Substitutions in a minibinder against a bacterial DNA primase/polymerase protein

The target is a bacterial DNA primase/polymerase bifunctional N-terminal domain-containing protein.

Target sequence: MKSFLLNRNNKPIVLWGLIPQGTFFEGKIPEDYRLAVAPSSNMIVIDVDVKDNKNGFNHIPEPLLIELNNTFNYQTKSGGRHYWLVYTGDKTLLNRATKYGIDLRIGHKGNNCGGYVKYYHDKDIRECIHLINDSSSQLNKWIETLFT

Starting binder sequence: DRAFDPSPFRVDDDNRVVPVDPASVDALGRPDERPISVVAFRSSPTTTGFLVLARSIADPDYVAVRFVEVPRER

Here is the predicted structure of the unmutated complex.
């Protein structure tokens, strides 16, 4: 896992692919800059988007959406959500977008270039510790249909 | 030997990680910081990982991302 800044245009301010694993941001965050987190090797983020005439929630079976709502998640600025999971499957997943407004961000695995997400914490400063769940076998099948 | 770890944290009915002892949360950060977001996950078969976003008490514009690993119960 590693963290760095995005500028006001949502672009990394450093060559983030070259940052060693275990390097975490510390410092002042300039106005309109954002924190970004690249997941660990077994961690994934499902990015559900609700813009540009897309609603990714319409493409998630309700039992799986209930599971997603039970892991660490938060709303994005555009009204979508990020869902964090520890992936328990055995497939090589692709860091990519779909036409349905559901994107996957994966951790680095070997030579695979992973992805990162904007890290939005709850603006209510609560001392609640959130849990990132392990993905279920049913959720894995759905993920693997979209991202293998 | 069996792994024995009376975990300083437990999972509540809302799927949130809560400390068994309130002081255990303070151990996740430095004394001059306030954690503003803490996320727990299985970081290995034997460890729980904590991703901590902390803010300096002296300078609210200064933030730090920290990663802490704790041995897990068997």
């Amino acid at each position: 896992m590693k963290s760095f800044l995005l500028n006001r245009n949502n672009k990394p301010i450093v060559l983030w692919g070259l940052i060693p694993q275990g390097t975490f941001f510390e410092g002042k965050i300039p106005e309109d800059y954002r924190l970004a987190v690249a997941p660990s090797s077994n961690m994934i983020v499902i990015d559900v988007d609700v813009k540009d005439n897309k609603n990714g929630f319409n493409h998630i079976p309700e039992p799986l959406l209930i599971e997603l709502n039970n892991t660490f998640n938060y709303q994005t600025k555009s009204g979508g959500r990020h869902y964090w999971l520890v992936y328990t499957g055995d497939k090589t997943l692709l860091n990519r977008a779909t036409k349905y407004g559901i994107d996957l961000r994966i951790g680095h695995k070997g030579n695979n270039c992973g992805g990162y997400v904007k890290y939005y914490h709850d603006k209510d400063i609560r001392e609640c510790i959130h849990l990132i769940n392990d993905s279920s076998s049913q959720l894995n099948k759905w993920i693997e249909t979209l991202f293998t | 030997d069996r792994a024995f770890d009376p975990s300083p944290f437990r999972v509540d009915d809302d799927n949130r990680v809560v400390p068994v002892d309130p002081a255990s949360v303070d151990a996740l950060g430095r004394p001059d910081e306030r954690p503003i977001s803490v996320v727990a996950f299985r970081s290995s078969p034997t460890t729980t990982g904590f991703l901590v976003l902390a803010r300096s008490i002296a300078d609210p514009d200064y933030v730090a991302v920290r990663f802490v690993e704790v041995p897990r119960e068997r």

All structures and binding effects described here are computed predictions, and none has been measured.

1. True or false: L53A+A64Y costs the starting binder, our parent, some predicted binding. Binder L53 rests against target Y119 and H121, and A64 against target E26. True, predicted binding falls sharply. The mutant cannot be placed reliably on the target. Alanine may leave a hollow, or tyrosine may crowd its neighbors.

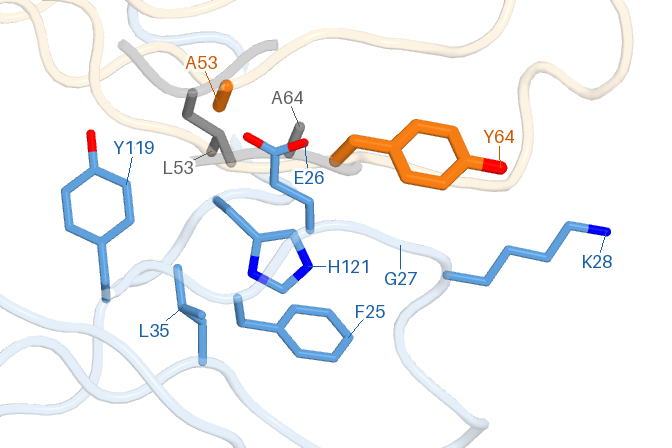
L53A+A64Y near target E26, Y119 and H121, with old side chains gray, new ones orange and target residues blue. These views use one predicted model apiece and draw its polar contacts as dashes; the text goes by what most predictions agree on, which may be fewer bonds.

2. True or false: F41N+V65A strengthens modelled binding. Binder F41 touches target M1, M43 and I132, while V65 touches target S3, F24 and L35 and pairs backbones with F25. False; predicted binding gets far weaker. No dependable complex emerges, plausibly because both substitutions withdraw hydrophobic surface from largely nonpolar patches.

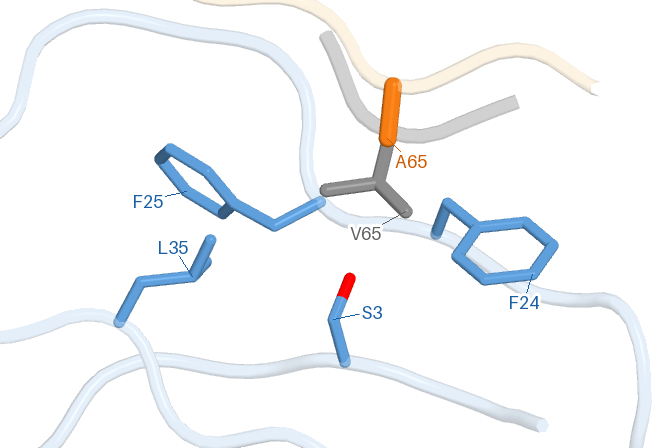
V65A beside target S3, F24, F25 and L35.

3. Is the target predicted to be bound less tightly after V38N+L53Q? Binder V38 lies against target I129 and pairs backbones with H130, while L53 meets target Y119 and H121. Yes, much less tightly, by prediction. The mutant's placement is uncertain, and polar amides are probably poor replacements for these nonpolar contacts.

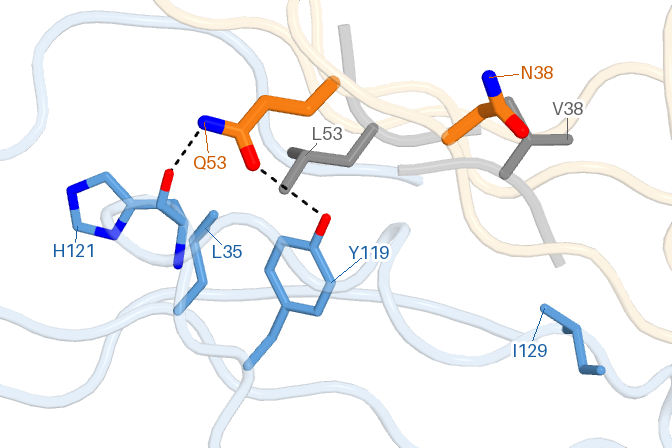
V38N+L53Q near target Y119, H121 and I129.

4. True or false: R34K+R66E sacrifices some predicted binding. Binder R34 and R66 form salt bridges with target E127 and E26, respectively. True, modelled binding drops. Neither new residue keeps a stable contact. Lysine may lack arginine's reach, and glutamate may be repelled by target E26.

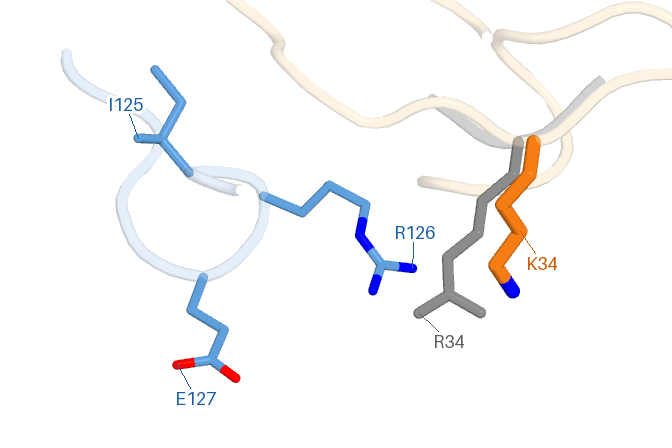
R34K beside target I125, R126 and E127.

5. True or false: L28M+V38P improves computed binding. Binder L28, in a helix, only grazes target I129, whereas V38, in a strand, sits against it and bonds to the target backbone at H130. False; predicted binding is far weaker. No convincing arrangement is found. Proline lacks a backbone amide hydrogen and may disrupt the strand pairing.

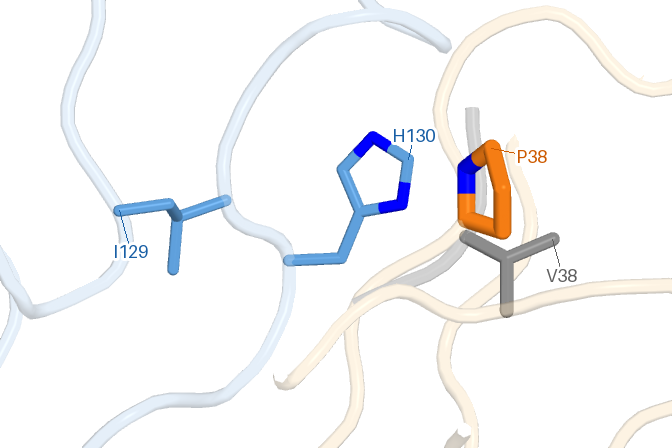
V38P beside target I129 and H130.

6. Will N15Y+A40W loosen the binder's modelled hold? Binder N15 hydrogen-bonds to target N133 and the backbone of N70, and A40 pairs backbones with target H130 and I132. Yes, a looser hold is predicted. W40 keeps the pairing and touches target L131, and binder P19 reaches target I129, but Y15 has no lasting partner. Losing asparagine's hydrogen bonds may outweigh the added packing.

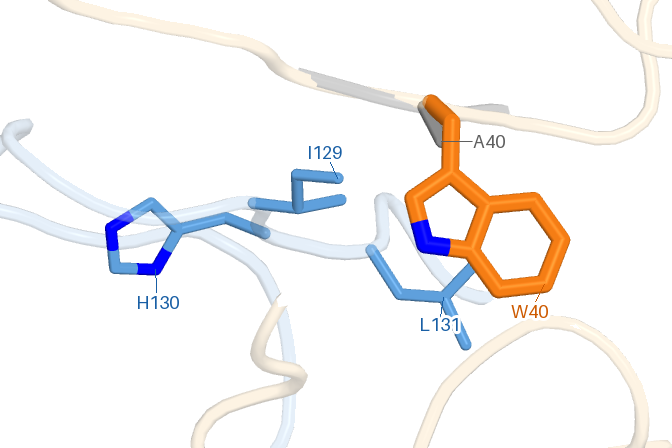
A40W beside target I129, H130 and L131.

7. True or false: R42H+A64I costs some computed binding. Binder R42 forms a salt bridge with target D134, and A64 touches target E26. False; predicted binding is retained, though without a gain the parent stays. I64 still touches target E26, while H42 disengages and binder R66 also loses its salt bridge. Neither bridge seems essential, although binder E33 no longer sits near the like-charged target E26, which may compensate.

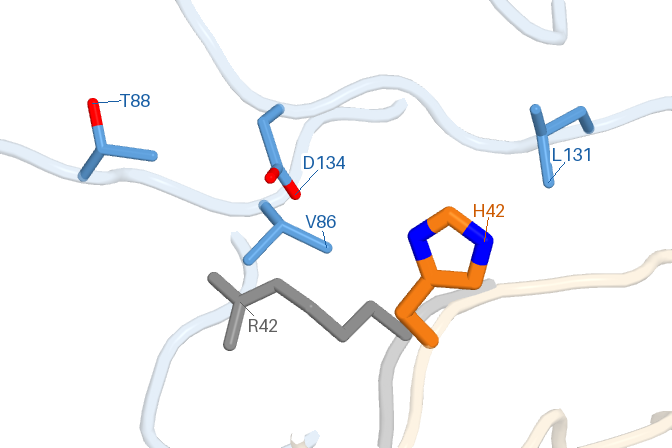
R42H near target V86, L131 and D134.

8. True or false: L51E+D61P strengthens predicted binding. Binder L51 nestles against target M1, F24 and Y119, while D61, in a loop, brushes target G27, K28 and I29. False; computed binding gets far weaker. The mutant has no trustworthy placement. Burying a charge in a hydrophobic patch is probably costly, and proline may also distort the loop.

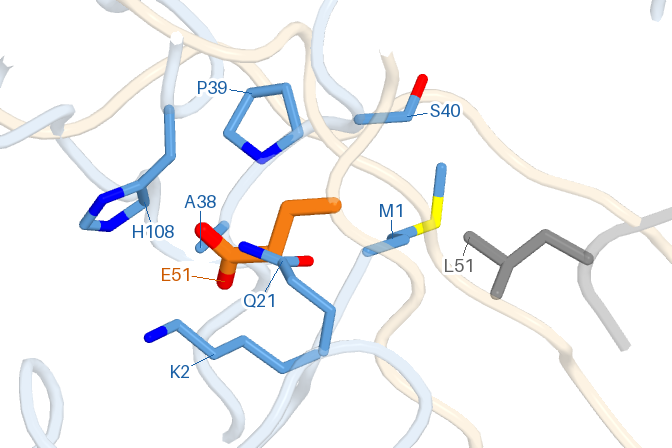
L51E laid onto the parent's pose, near target M1, P39 and S40.

9. Is the target expected to be held less tightly after V38R+L53F? Binder V38 contacts target I129 and H130, and L53 contacts target Y119 and H121. Yes, far less tightly in the prediction. R38 keeps its backbone bond but leaves target I129. F53 trades target H121 for V37, while binder V63 picks up that histidine. Lost nonpolar packing at 38 or excess bulk at 53 could be responsible.

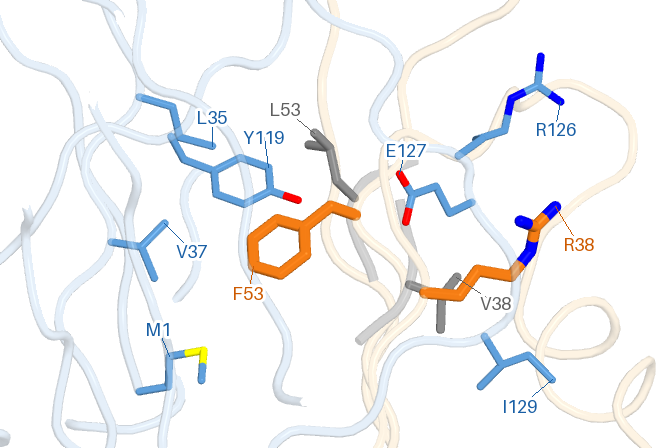
V38R+L53F near target V37, Y119 and I129.

10. True or false: V39I+R66K gives up some modelled binding. Binder V39 touches target F72 and I132, and R66 pairs with the charge of target E26. True, and the predicted loss is large. I39 adds contacts with target Y119 and H130, while K66 loses the salt bridge. Since mutant 7 tolerates losing that bridge, crowding at 39 is a reasonable suspect.

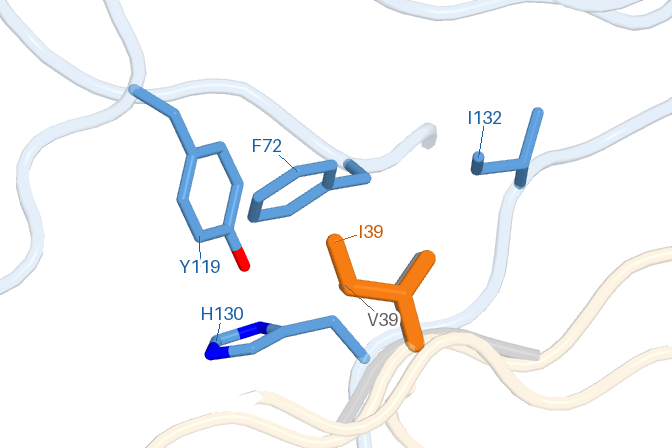
V39I among target F72, Y119, H130 and I132.

11. True or false: R42Q+V63I tightens computed binding. Binder R42 bridges to target D134, while V63 touches target F25 and I29 and pairs backbones with G27. False; predicted binding is essentially unchanged, and the parent stays. Q42 only skims the target, and I63 keeps target G27 and I29 but loses F25. The salt bridge at 42 again looks dispensable.

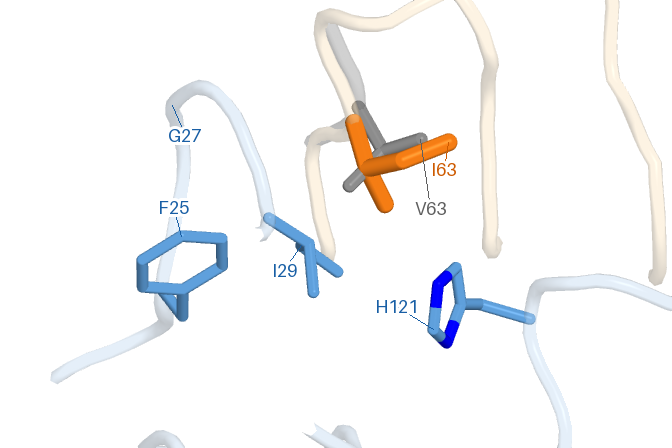
V63I beside target F25, G27 and I29.

12. Is the target predicted to be bound less tightly after F41W+D61E? Binder F41 lies on target M1, M43 and I132, and D61 makes only glancing contact around target K28. No, more tightly by prediction, and this mutant becomes the parent. W41 keeps those partners and adds target V86, while E61 settles against target K28. The larger ring may fill the hydrophobic patch better, and the longer acid may suit the lysine; either could explain the gain.

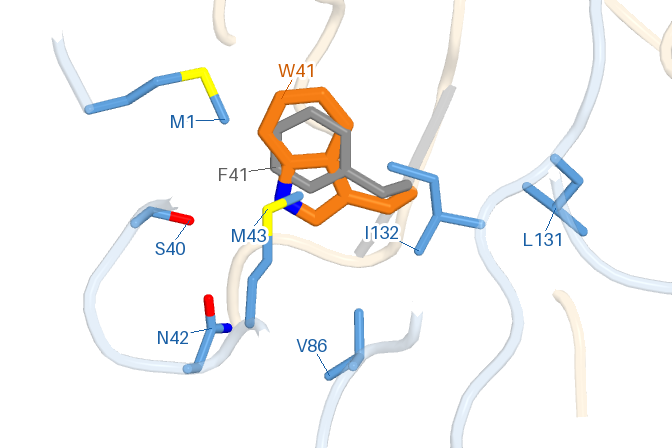
F41W among target M1, M43, V86 and I132.

13. True or false: V39T+W41M costs the new parent some modelled binding. Here binder V39 touches target F72, H130 and I132, and W41 covers target M1, M43, V86 and I132. True, predicted binding declines. T39 gains a hydrogen bond to target Y119 but leaves H130, M41 misses target V86, and binder A40 loses its backbone bond to target H130. The new bond may not repay the reduced packing and pairing.

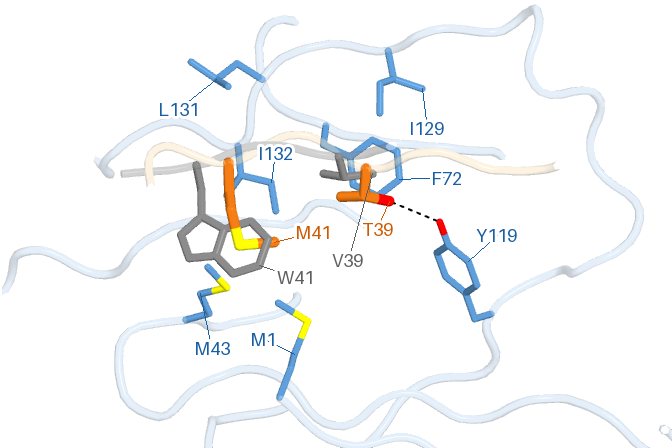
V39T+W41M near target M43, F72, Y119 and I132.

14. True or false: F9M+W41D strengthens predicted binding. Binder F9 touches target I129, and W41 occupies the hydrophobic patch around target M43. False; modelled binding gets weaker. M9 preserves its contact, but D41 retains only target M43. Carboxylate probably suits this patch poorly, despite new contacts from binder P19, R42 and S43.

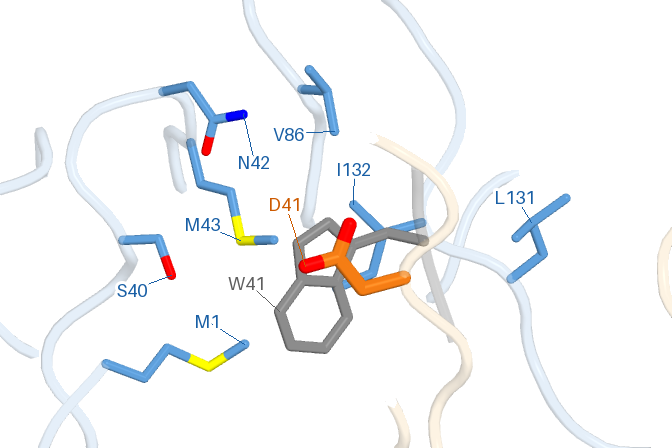
W41D near target M1, M43, V86 and I132.

15. Will V17W+V18D weaken the modelled hold on the target? Binder V17 pairs backbones with target I129 and touches both I129 and L131, while V18 has no regular partner. No, the predicted hold is about equally tight, and the parent stays. W17 loses the backbone bond but lies against target H130 and L131, and D18 grazes target C128. The new packing may offset the loss.

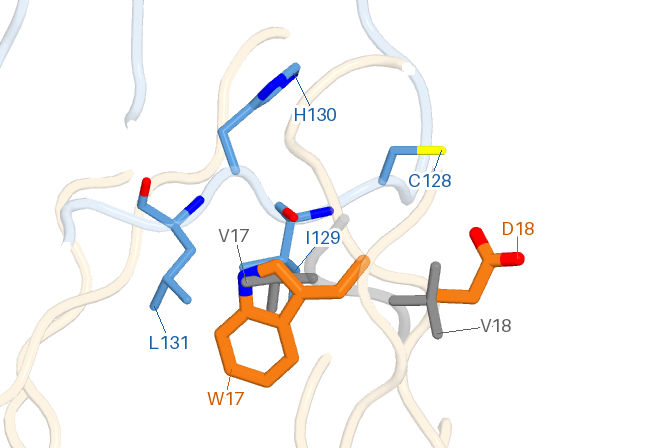
V17W+V18D beside target C128, I129, H130 and L131.

16. True or false: V11Y+V38F forfeits some computed binding. In the parent, binder V11 just reaches target L131, and V38 rests on target I129. True, predicted binding falls. Y11 and F38 both pack against those same partners, and binder R16 replaces F9 as a contact of target I129. These contacts do not readily explain the decline.

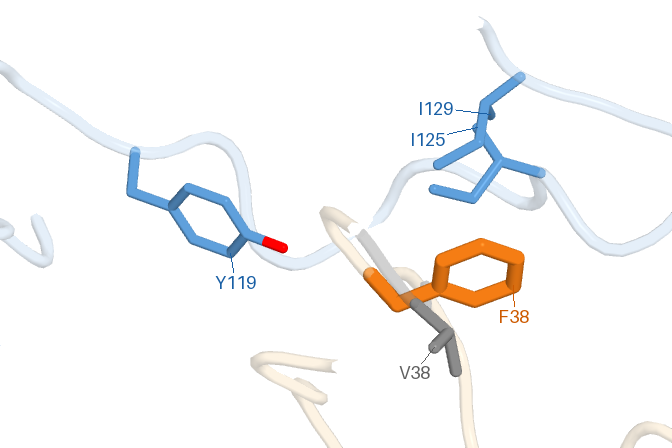
V38F near target Y119, I125 and I129.

17. True or false: I36L+V39A strengthens modelled binding. Binder I36 brushes target I125, and V39 contacts target F72, H130 and I132. True, predicted binding improves, and both substitutions are kept. L36 lightly touches target H121 and R126, and A39 still meets target F72 and I132. Binder V11 and N15 gain packing against target L131, and N15 against target N70, though binder F9 leaves target I129. A smaller residue at 39 may let the binder seat better, but I36L could also contribute.

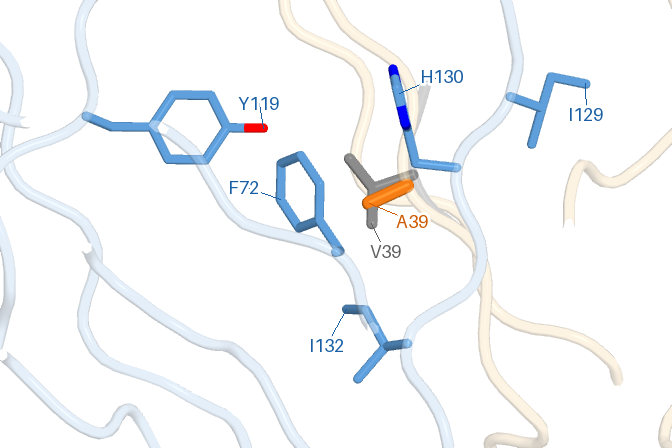
V39A among target F72, Y119, H130 and I132.

The best design carries I36L+V39A+F41W+D61E and is predicted to bind far better than the starting binder.

Final binder sequence: DRAFDPSPFRVDDDNRVVPVDPASVDALGRPDERPLSVAAWRSSPTTTGFLVLARSIADPEYVAVRFVEVPRER

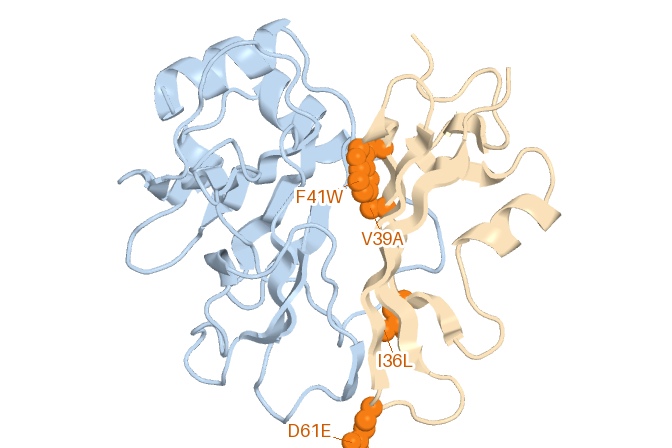
The final complex, with the target pale blue, the binder pale orange and the side chains of I36L+V39A+F41W+D61E as orange spheres.

The predictions favor a binder that pairs backbones with two stretches of the target: binder 38 and 40 with target H130 and I132, and binder 63 and 65 with target G27 and F25. Side-chain preferences are inferences, since every mutant carries two substitutions. On the binder, they point to a large aromatic at 41, a small residue at 39, valine at 38 and 65, and leucine at 51 and 53. Around that core, they favor asparagine at 15 for hydrogen bonding and glutamate at 61 beside target K28, while binder positions 17, 42 and 63 tolerate some change. They disfavor charged or polar groups on the hydrophobic patches, proline in a pairing strand, extra bulk at 38 or 39, and giving up the salt bridges of binder R34 and R66 together.